Researcher: The target is a DUF4259 domain-containing protein from Dermacoccus.

Target sequence: MNTQGVEVGGSGGTEEWGMQPAHPSFAAHFTDPMYNDPADEWAPFGSDEAADVLAEWEERRDALTSSTRLRDMYDSEKDWQESVSEIGTSPLDTDDEATWVVARAFTLLRLTGQIDDEGKAVALRGLDRLLQETDNAREYVQQKRDLESWRNPTE

Starting minibinder: QEESRSERRARRFAKRAKQRKALLVKFARVIRRNGDPDLARRSEELLAEFLELEAEFEREARHHHHHSGEEAEELYKQMRALFRAAYELLREAQ

Predicted starting complex, target first:
Amino acid sequence: MNTQGVEVGGSGGTEEWGMQPAHPSFAAHFTDPMYNDPADEWAPFGSDEAADVLAEWEERRDALTSSTRLRDMYDSEKDWQESVSEIGTSPLDTDDEATWVVARAFTLLRLTGQIDDEGKAVALRGLDRLLQETDNAREYVQQKRDLESWRNPTE
Amino acid sequence: QEESRSERRARRFAKRAKQRKALLVKFARVIRRNGDPDLARRSEELLAEFLELEAEFEREARHHHHHSGEEAEELYKQMRALFRAAYELLREAQ
Repeated sequence: MNTQGVEVGGSGGTEEWGMQPAHPSFAAHFTDPMYNDPADEWAPFGSDEAADVLAEWEERRDALTSSTRLRDMYDSEKDWQESVSEIGTSPLDTDDEATWVVARAFTLLRLTGQIDDEGKAVALRGLDRLLQETDNAREYVQQKRDLESWRNPTE
Repeated sequence: QEESRSERRARRFAKRAKQRKALLVKFARVIRRNGDPDLARRSEELLAEFLELEAEFEREARHHHHHSGEEAEELYKQMRALFRAAYELLREAQ
């Protein structure tokens, strides 16, 4: 891998901008430049919320494995169930659990290169809410397409 | 202890502004090393504007009986816009 400022494969971009390198499987599939954009609020790691989630789990990256589920990124089973039940229940233009669920889902994908089936389904529900909030913003359209076509590596 | 919702939001914005400032400084340094003096000048101008807005934001955030925090939030949104502009300059420099 060439580290002299030339990148191949997209989302493993410039680590100097506050993000650790993505898992190779993530980088190979999630190729839109937005996946490494720290500044676009609708990009998967560019909002304040998503940047906080990513930073938290980067600090604990050694605790993540190829078996980590999205629910495992919550403090408890109760917190997971509440978050899932609250997706889309907040008034539009207010902080909704969709933001946090989607941030955790893309963080899981970025750092481990996989997501469980339940986590993927819940994240897609979160993206549907975010599409509604933003009148189908390009970033979320692309995120939904890329997540829908994602398949965990066969192993 | 007994922090209002408005005070909590302001504290989160202040933390995020500090983090973005640190990245902005790094962006400016990388752009300066690129050797394009126009990009470097523009990057330094954005950093200077960000610092001015940060000072104004901190003044607004310290007013305890503030007005729902709308002014501080608007200043923070402007700082985010400057951060995005600085990132775009970095992309251009690379």

Modeller: Every structure and outcome here is a computed prediction, and none has been confirmed by experiment.

Researcher: Take E to N at position 58, in the binder's second helix, where the glutamate has no lasting contact with the target. Does it hurt or help?

Modeller: Neither, by prediction. N58 also stays clear of the target, which probably explains why losing the charge matters so little. The starting sequence remains the working design.

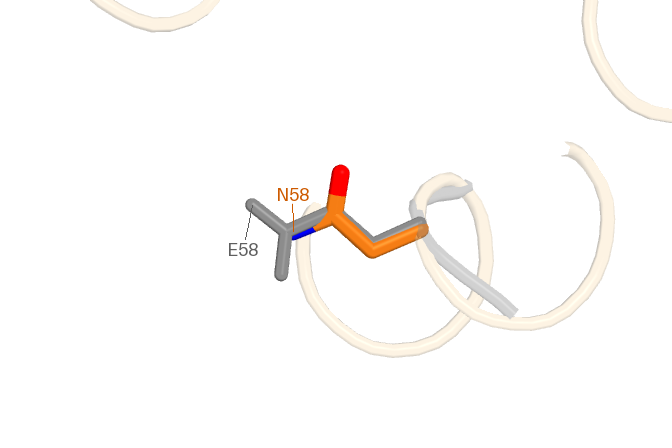
E to N at binder position 58, with the old binder laid onto the new pose, the old side chain gray, the new one orange, and no target residue (blue in close-ups) near enough to draw. These views use one predicted model apiece and draw its polar contacts as dashes; some don't hold up in repeat predictions, and the text doesn't count them.

Researcher: The binder's R80, in the third helix, forms salt bridges with the target's E41 and D48. Does R to W at position 80 raise, lower or preserve binding?

Modeller: It lowers predicted binding, and the variant has no reliable placement on the target. A bulky, neutral ring presumably cannot stand in for a positive charge between acidic side chains. R80 stays.

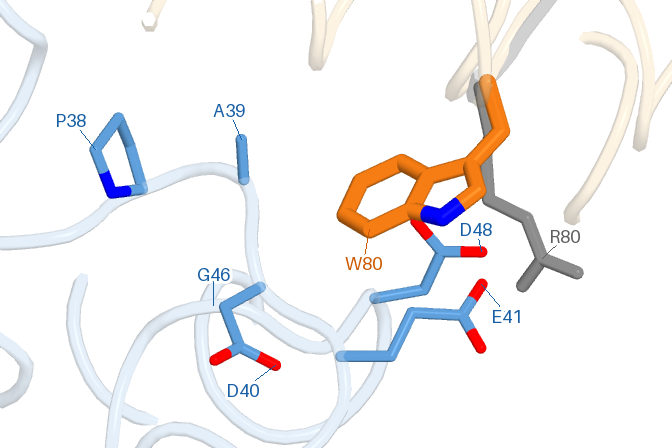
R to W at binder position 80, overlaid on the earlier pose beside target P38, A39, D40, E41, G46 and D48.

Researcher: In what direction, if any, does R to N at position 80 move binding, given those same bridges?

Modeller: Downward in the prediction, again without a dependable pose. Asparagine is small and polar, so tryptophan's bulk is unlikely to be the whole explanation. Both lack arginine's charge and flexible reach, and arginine is kept.

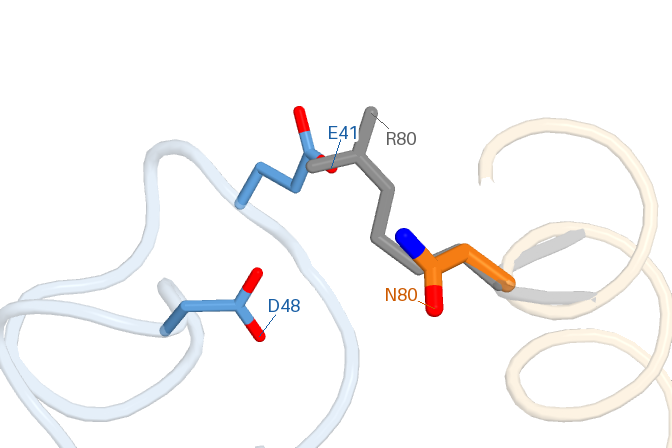
R to N at binder position 80, overlaid on the earlier pose near target E41 and D48.

Researcher: One variant combines K to R at position 15 with R to W at position 16, in the first helix. K15 has no stable contact, while R16 lies against the target's D48 and pairs with its charge. Is this affinity-enhancing, affinity-reducing or neutral?

Modeller: Strongly affinity-enhancing, as modelled, and both replacements enter the working design. R15 forms a salt bridge with the target's D52, and W16 rests against D48. The binder's R9 now bridges to D48 and E49, and its R12 meets E49, while its R20 and Y76 lose their bonds to D48. The helix may fit this acidic patch better overall, but neither replacement can be credited alone.

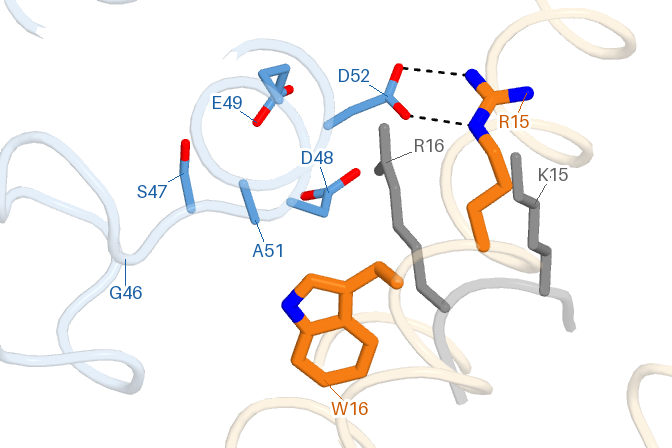
K to R at binder position 15 and R to W at 16, with target G46, S47, D48, E49, A51 and D52.

Researcher: Say we make R to K at position 9, the first-helix residue now bridging to the target's D48 and E49. Gain, loss or no real change?

Modeller: A large predicted loss. K9 holds no lasting contact, the pose shifts, and the binder's R12 no longer rests against the target's D52. Charge alone seems insufficient, perhaps because arginine's broad tip can bond to several carboxylate oxygens more readily than lysine's. R9 stays.

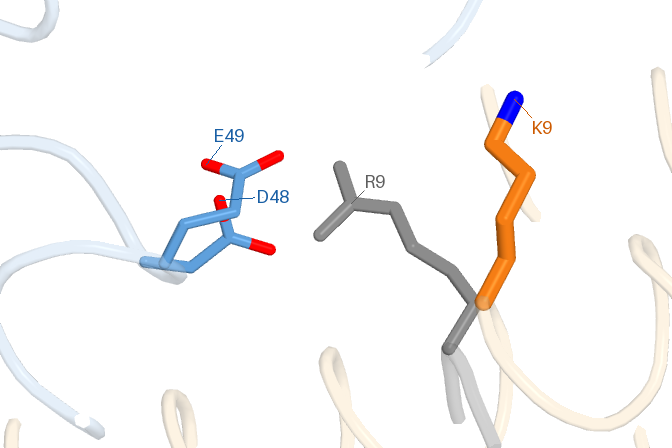
R to K at binder position 9, with target D48 and E49.

Researcher: The binder's R84, in the third helix, leans on the target's A39. Does R to K at position 84 leave binding intact?

Modeller: No, it severely impairs predicted binding, and no trustworthy pose emerges. The contact with A39 hardly explains so large an effect from a replacement that keeps the charge. We retain R84.

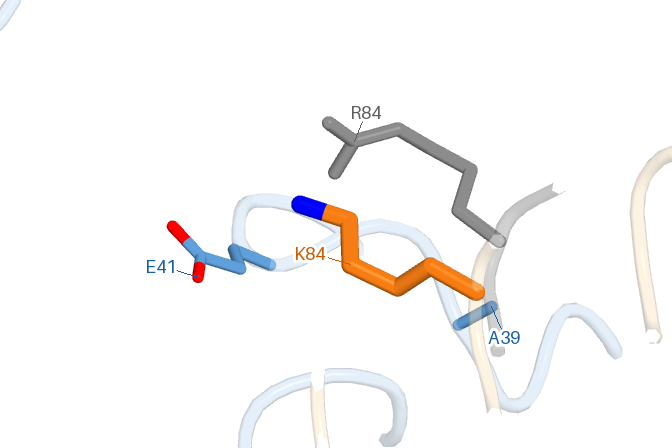
R to K at binder position 84, with target A39 and E41.

Researcher: The binder's Q19, in the first helix, just grazes the target's A51 and A55. Does Q to M at position 19 help or hurt?

Modeller: It hurts predicted binding. Methionine sits more fully against both alanines, as a hydrophobic side chain might, but the binder's R12 loses touch with the target's E49. That disturbance may outweigh the added packing. Q19 remains.

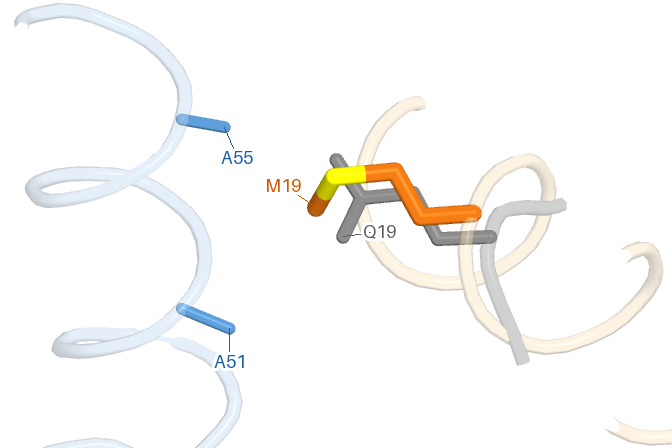
Q to M at binder position 19, with target A51 and A55.

Researcher: The binder's Y87, in the third helix, covers the target's loop residues D37, P38 and A39. Does Y to W at position 87 raise, lower or preserve binding?

Modeller: It raises predicted binding and joins the working design. W87 keeps those contacts and also reaches the target's W17, which the binder's K26 now meets too. The larger ring probably buries more nonpolar surface by spanning from P38 to W17.

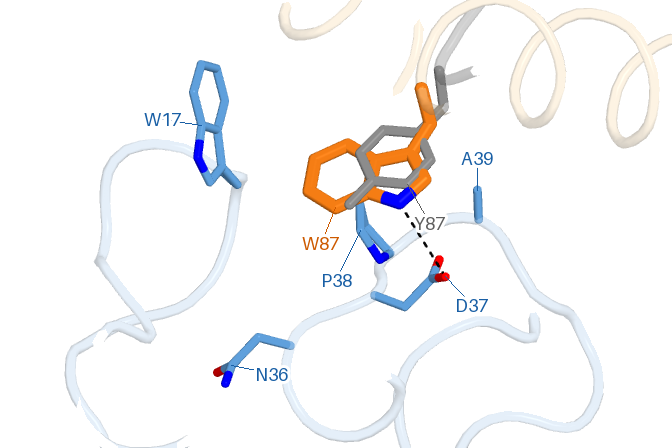
Y to W at binder position 87, with target W17, N36, D37, P38 and A39.

Researcher: The binder's F13, in the first helix, presses against the target's D48. Which way, if any, does F to Q at position 13 move binding?

Modeller: Upward, by prediction, so Q13 is carried forward. It only brushes D48, but the binder's Y76 regains its hydrogen bond to that residue, and its R80 bonds to the backbone of the target's A39. The binder's R9 gives up its D48 bridge. Removing a nonpolar ring may leave the carboxylate in more suitable surroundings.

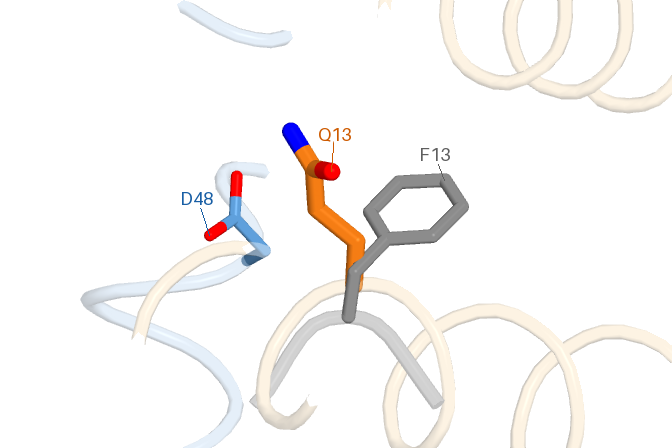
F to Q at binder position 13, with target D48.

Researcher: With that glutamine only skimming the target's D48, how would you categorise Q to R at position 13?

Modeller: Affinity-enhancing in the model, and R13 enters the working design. It lies along D48 and forms a salt bridge with it, plausibly combining phenylalanine's close contact with a complementary charge.

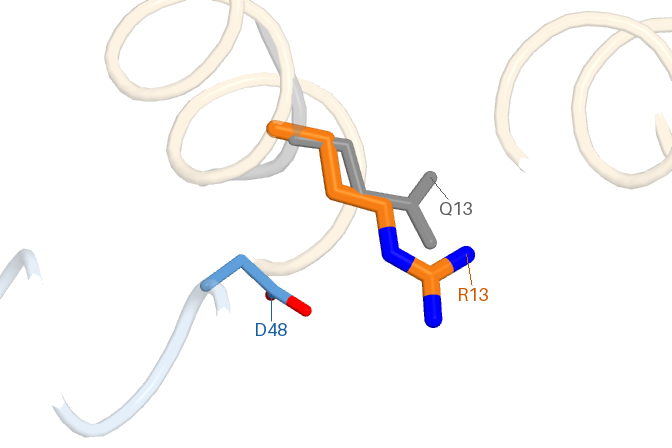
Q to R at binder position 13, with target D48.

Researcher: Say we pair L to I at position 23 with N to K at position 34, both in the first helix. L23 nestles against the target's W17 and G18, and N34 has no regular partner. Gain, loss or no real change?

Modeller: A large predicted loss, so neither is kept. I23 touches the same residues, K34 finds no partner, and the binder's V30 reaches W17. However, the binder's R12 loses its hold on the target's D48 and its packing against E49. Isoleucine's branching near the backbone might nudge the helix, but the replacements cannot be judged separately.

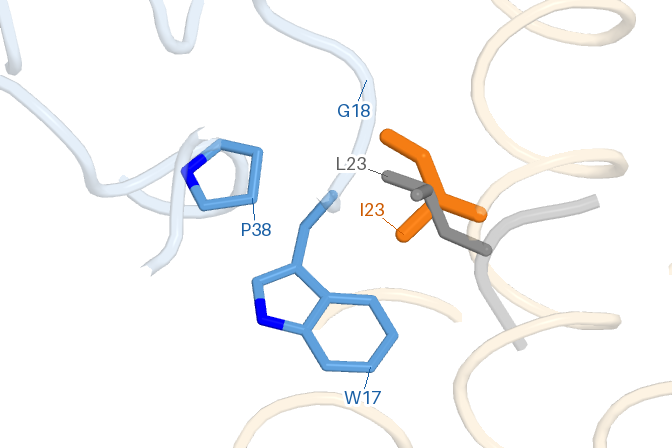
L to I at binder position 23, with target W17, G18 and P38.

Researcher: The binder's R20, in the first helix, lies against the target's P38 and hydrogen-bonds to its backbone. Does R to I at position 20 leave binding intact?

Modeller: No, predicted binding falls sharply, with no convincing pose. Isoleucine is shorter and its side chain cannot donate a hydrogen bond, so it probably forfeits that hold on the loop. R20 stays.

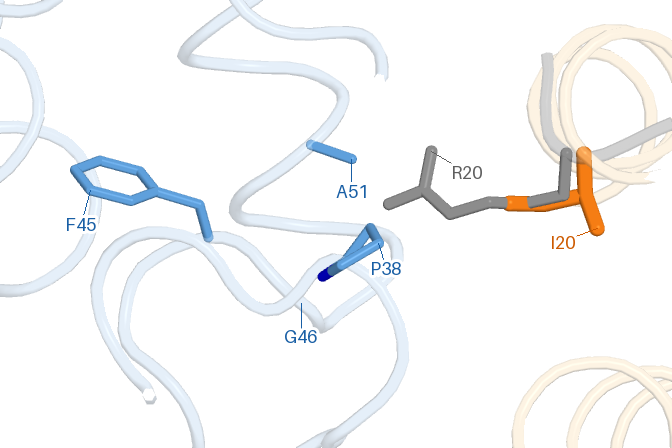
R to I at binder position 20, overlaid on the earlier pose with target P38, F45, G46 and A51.

Researcher: Does R to D at position 13, where the binder has its salt bridge to the target's D48, hurt or help?

Modeller: It hurts predicted binding badly, and the placement becomes uncertain. Aspartate likely turns attraction into repulsion. That fits the series here, with positive arginine best and neutral glutamine and phenylalanine behind it. We keep R13.

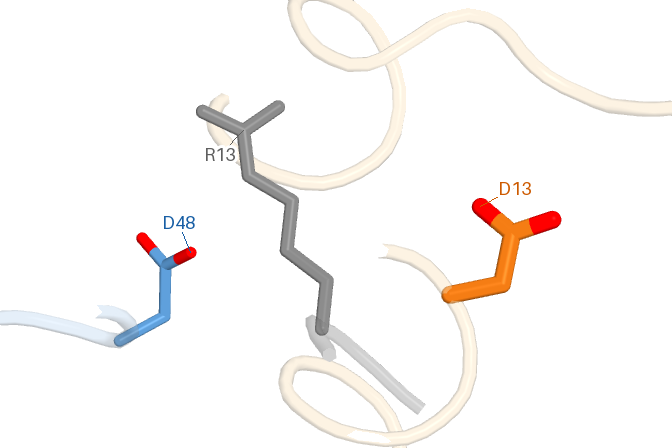
R to D at binder position 13, overlaid on the earlier pose beside target D48.

Researcher: Consider L to F at position 23 with R to K at position 80. L23 contacts the target's W17 and G18. R80 by now rests against the target's E41 and hydrogen-bonds to the backbone of A39 and G46. Is binding raised, lowered or preserved?

Modeller: Greatly lowered, in the prediction. F23 keeps W17 but loses G18, K80 trades the backbone bonds for a salt bridge to E41, and the binder's R20 stops packing against the target's P38. Arginine's multiple hydrogen-bond donors may matter beyond its charge, though either replacement could be responsible. Neither is adopted.

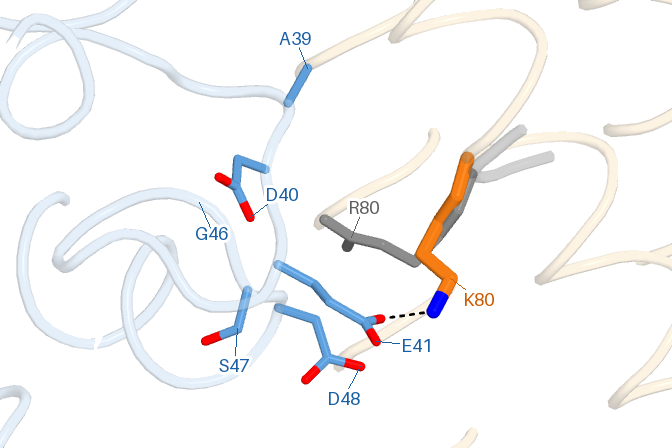
R to K at binder position 80, with target A39, D40, E41, G46, S47 and D48.

Researcher: The binder's K26, in the first helix, forms a salt bridge with the target's E15. In what direction, if any, does K to L at position 26 move binding?

Modeller: Steeply downward, as computed, and the binder finds no well-defined position. Leucine cannot pair with glutamate, and any nonpolar contact with the nearby W17 apparently fails to compensate. K26 stays.

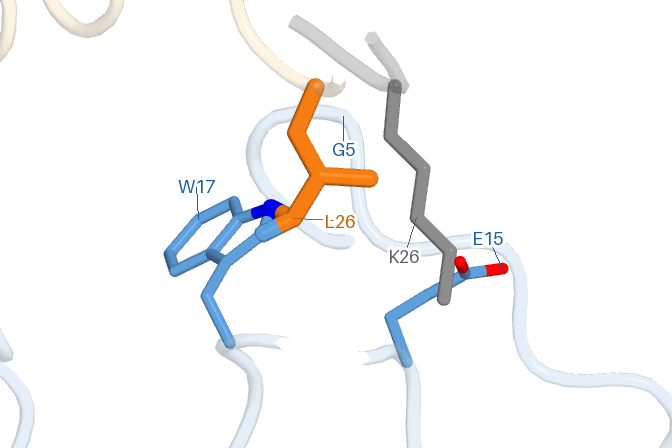
K to L at binder position 26, with target G5, E15 and W17.

Researcher: How would you categorise Q to M at position 19 together with Q to Y at position 94, the binder's last residue? Q19 lightly touches the target's G18 and A51, and Q94 its W17.

Modeller: Affinity-reducing, by prediction. M19 settles against A51, while Y94 and the binder's V30 meet W17, so the new contacts don't explain the decline. M19 was unfavorable alone in an earlier design and may be here too, leaving Y94's own effect unknown. Both glutamines remain.

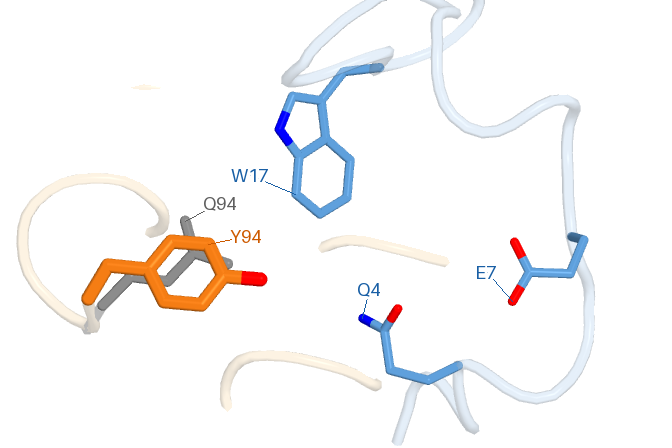
Q to Y at binder position 94, with target Q4, E7 and W17.

Researcher: Say we combine R to Y at position 20 with L to I at position 23. R20 holds the target's P38, and L23 meets its W17 and G18. Gain, loss or no real change?

Modeller: A large predicted loss, without a credible pose, so neither is kept. Tyrosine may be unable to reproduce arginine's backbone bond, consistent with isoleucine's result at 20. But I23 also appeared in another unfavorable pair, so the cause is unresolved.

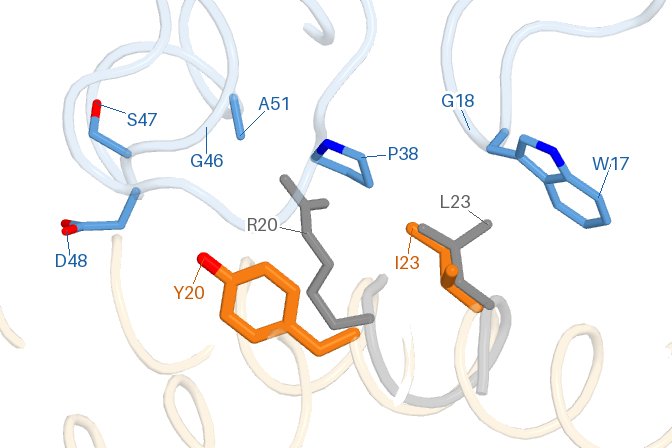
R to Y at binder position 20 and L to I at 23, overlaid on the earlier pose with target W17, G18, P38, G46, S47, D48 and A51.

Researcher: The binder's K77, in the third helix, has no persistent target contact. Does K to Q at position 77 leave binding intact?

Modeller: Yes, predicted binding is essentially untouched. Q77 only grazes the target's E41, suggesting a peripheral position. The working design keeps K77.

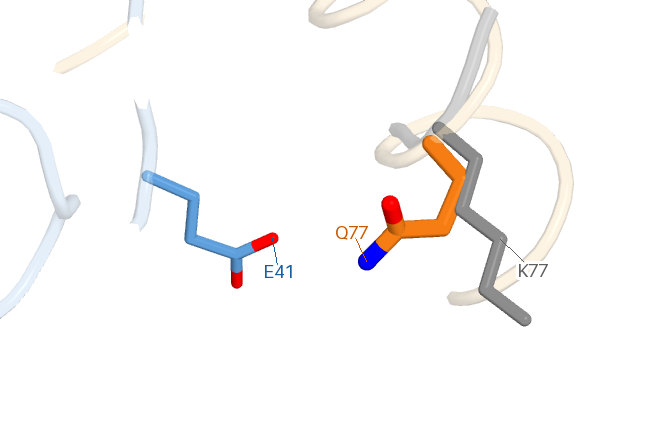
K to Q at binder position 77, with target E41.

Researcher: Which design comes out best overall?

Modeller: The one carrying R13, R15, W16 and W87. Its interface is modelled with confidence, and its predicted binding is far better than the starting design's.

Best design: QEESRSERRARRRARWAKQRKALLVKFARVIRRNGDPDLARRSEELLAEFLELEAEFEREARHHHHHSGEEAEELYKQMRALFRAAWELLREAQ

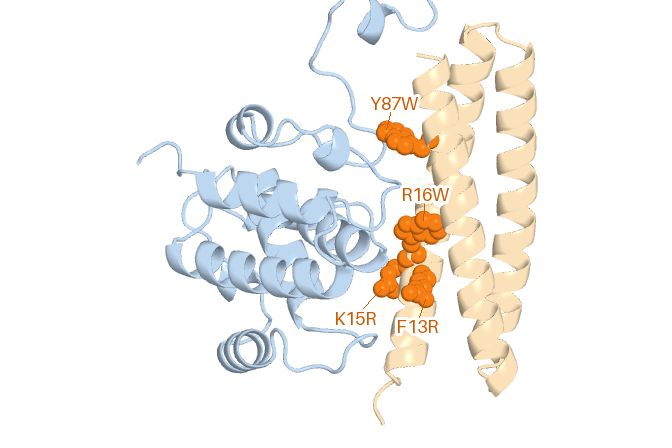
The whole final complex, with the target pale blue, the binder pale orange and side chains that differ from the start as orange spheres.

Researcher: What does this target want from a binder?

Modeller: The predictions favor arginines facing the target's acidic helix at D48, E49 and D52, supplied by binder positions 12, 13 and 15. The binder's W16 and Y76 also meet D48, although R15 and W16 are only assessed together.

Along the target's loops, they favor long hydrogen-bond donors, with binder R20 reaching the backbone of P38 and R80 that of A39 and G46. The binder's K26 supplies a positive charge for the target's E15.

The target's W17, P38 and A39 suit hydrophobic and aromatic partners: binder L23, F27, F83, L90 and W87, where tryptophan outperforms tyrosine.

The predictions argue against an acid at binder position 13, uncharged residues at 20, 26 or 80, and methionine at 19. Lysine is a poor substitute for arginine at 9 and 84, even though R9 is not among the final design's main contacts. Changes at 23 are suspect but never isolated, while 58 and 77 tolerate the replacements tried. Extra packing or a conserved charge does not guarantee better predicted binding, so check that the surrounding salt bridges and backbone bonds survive.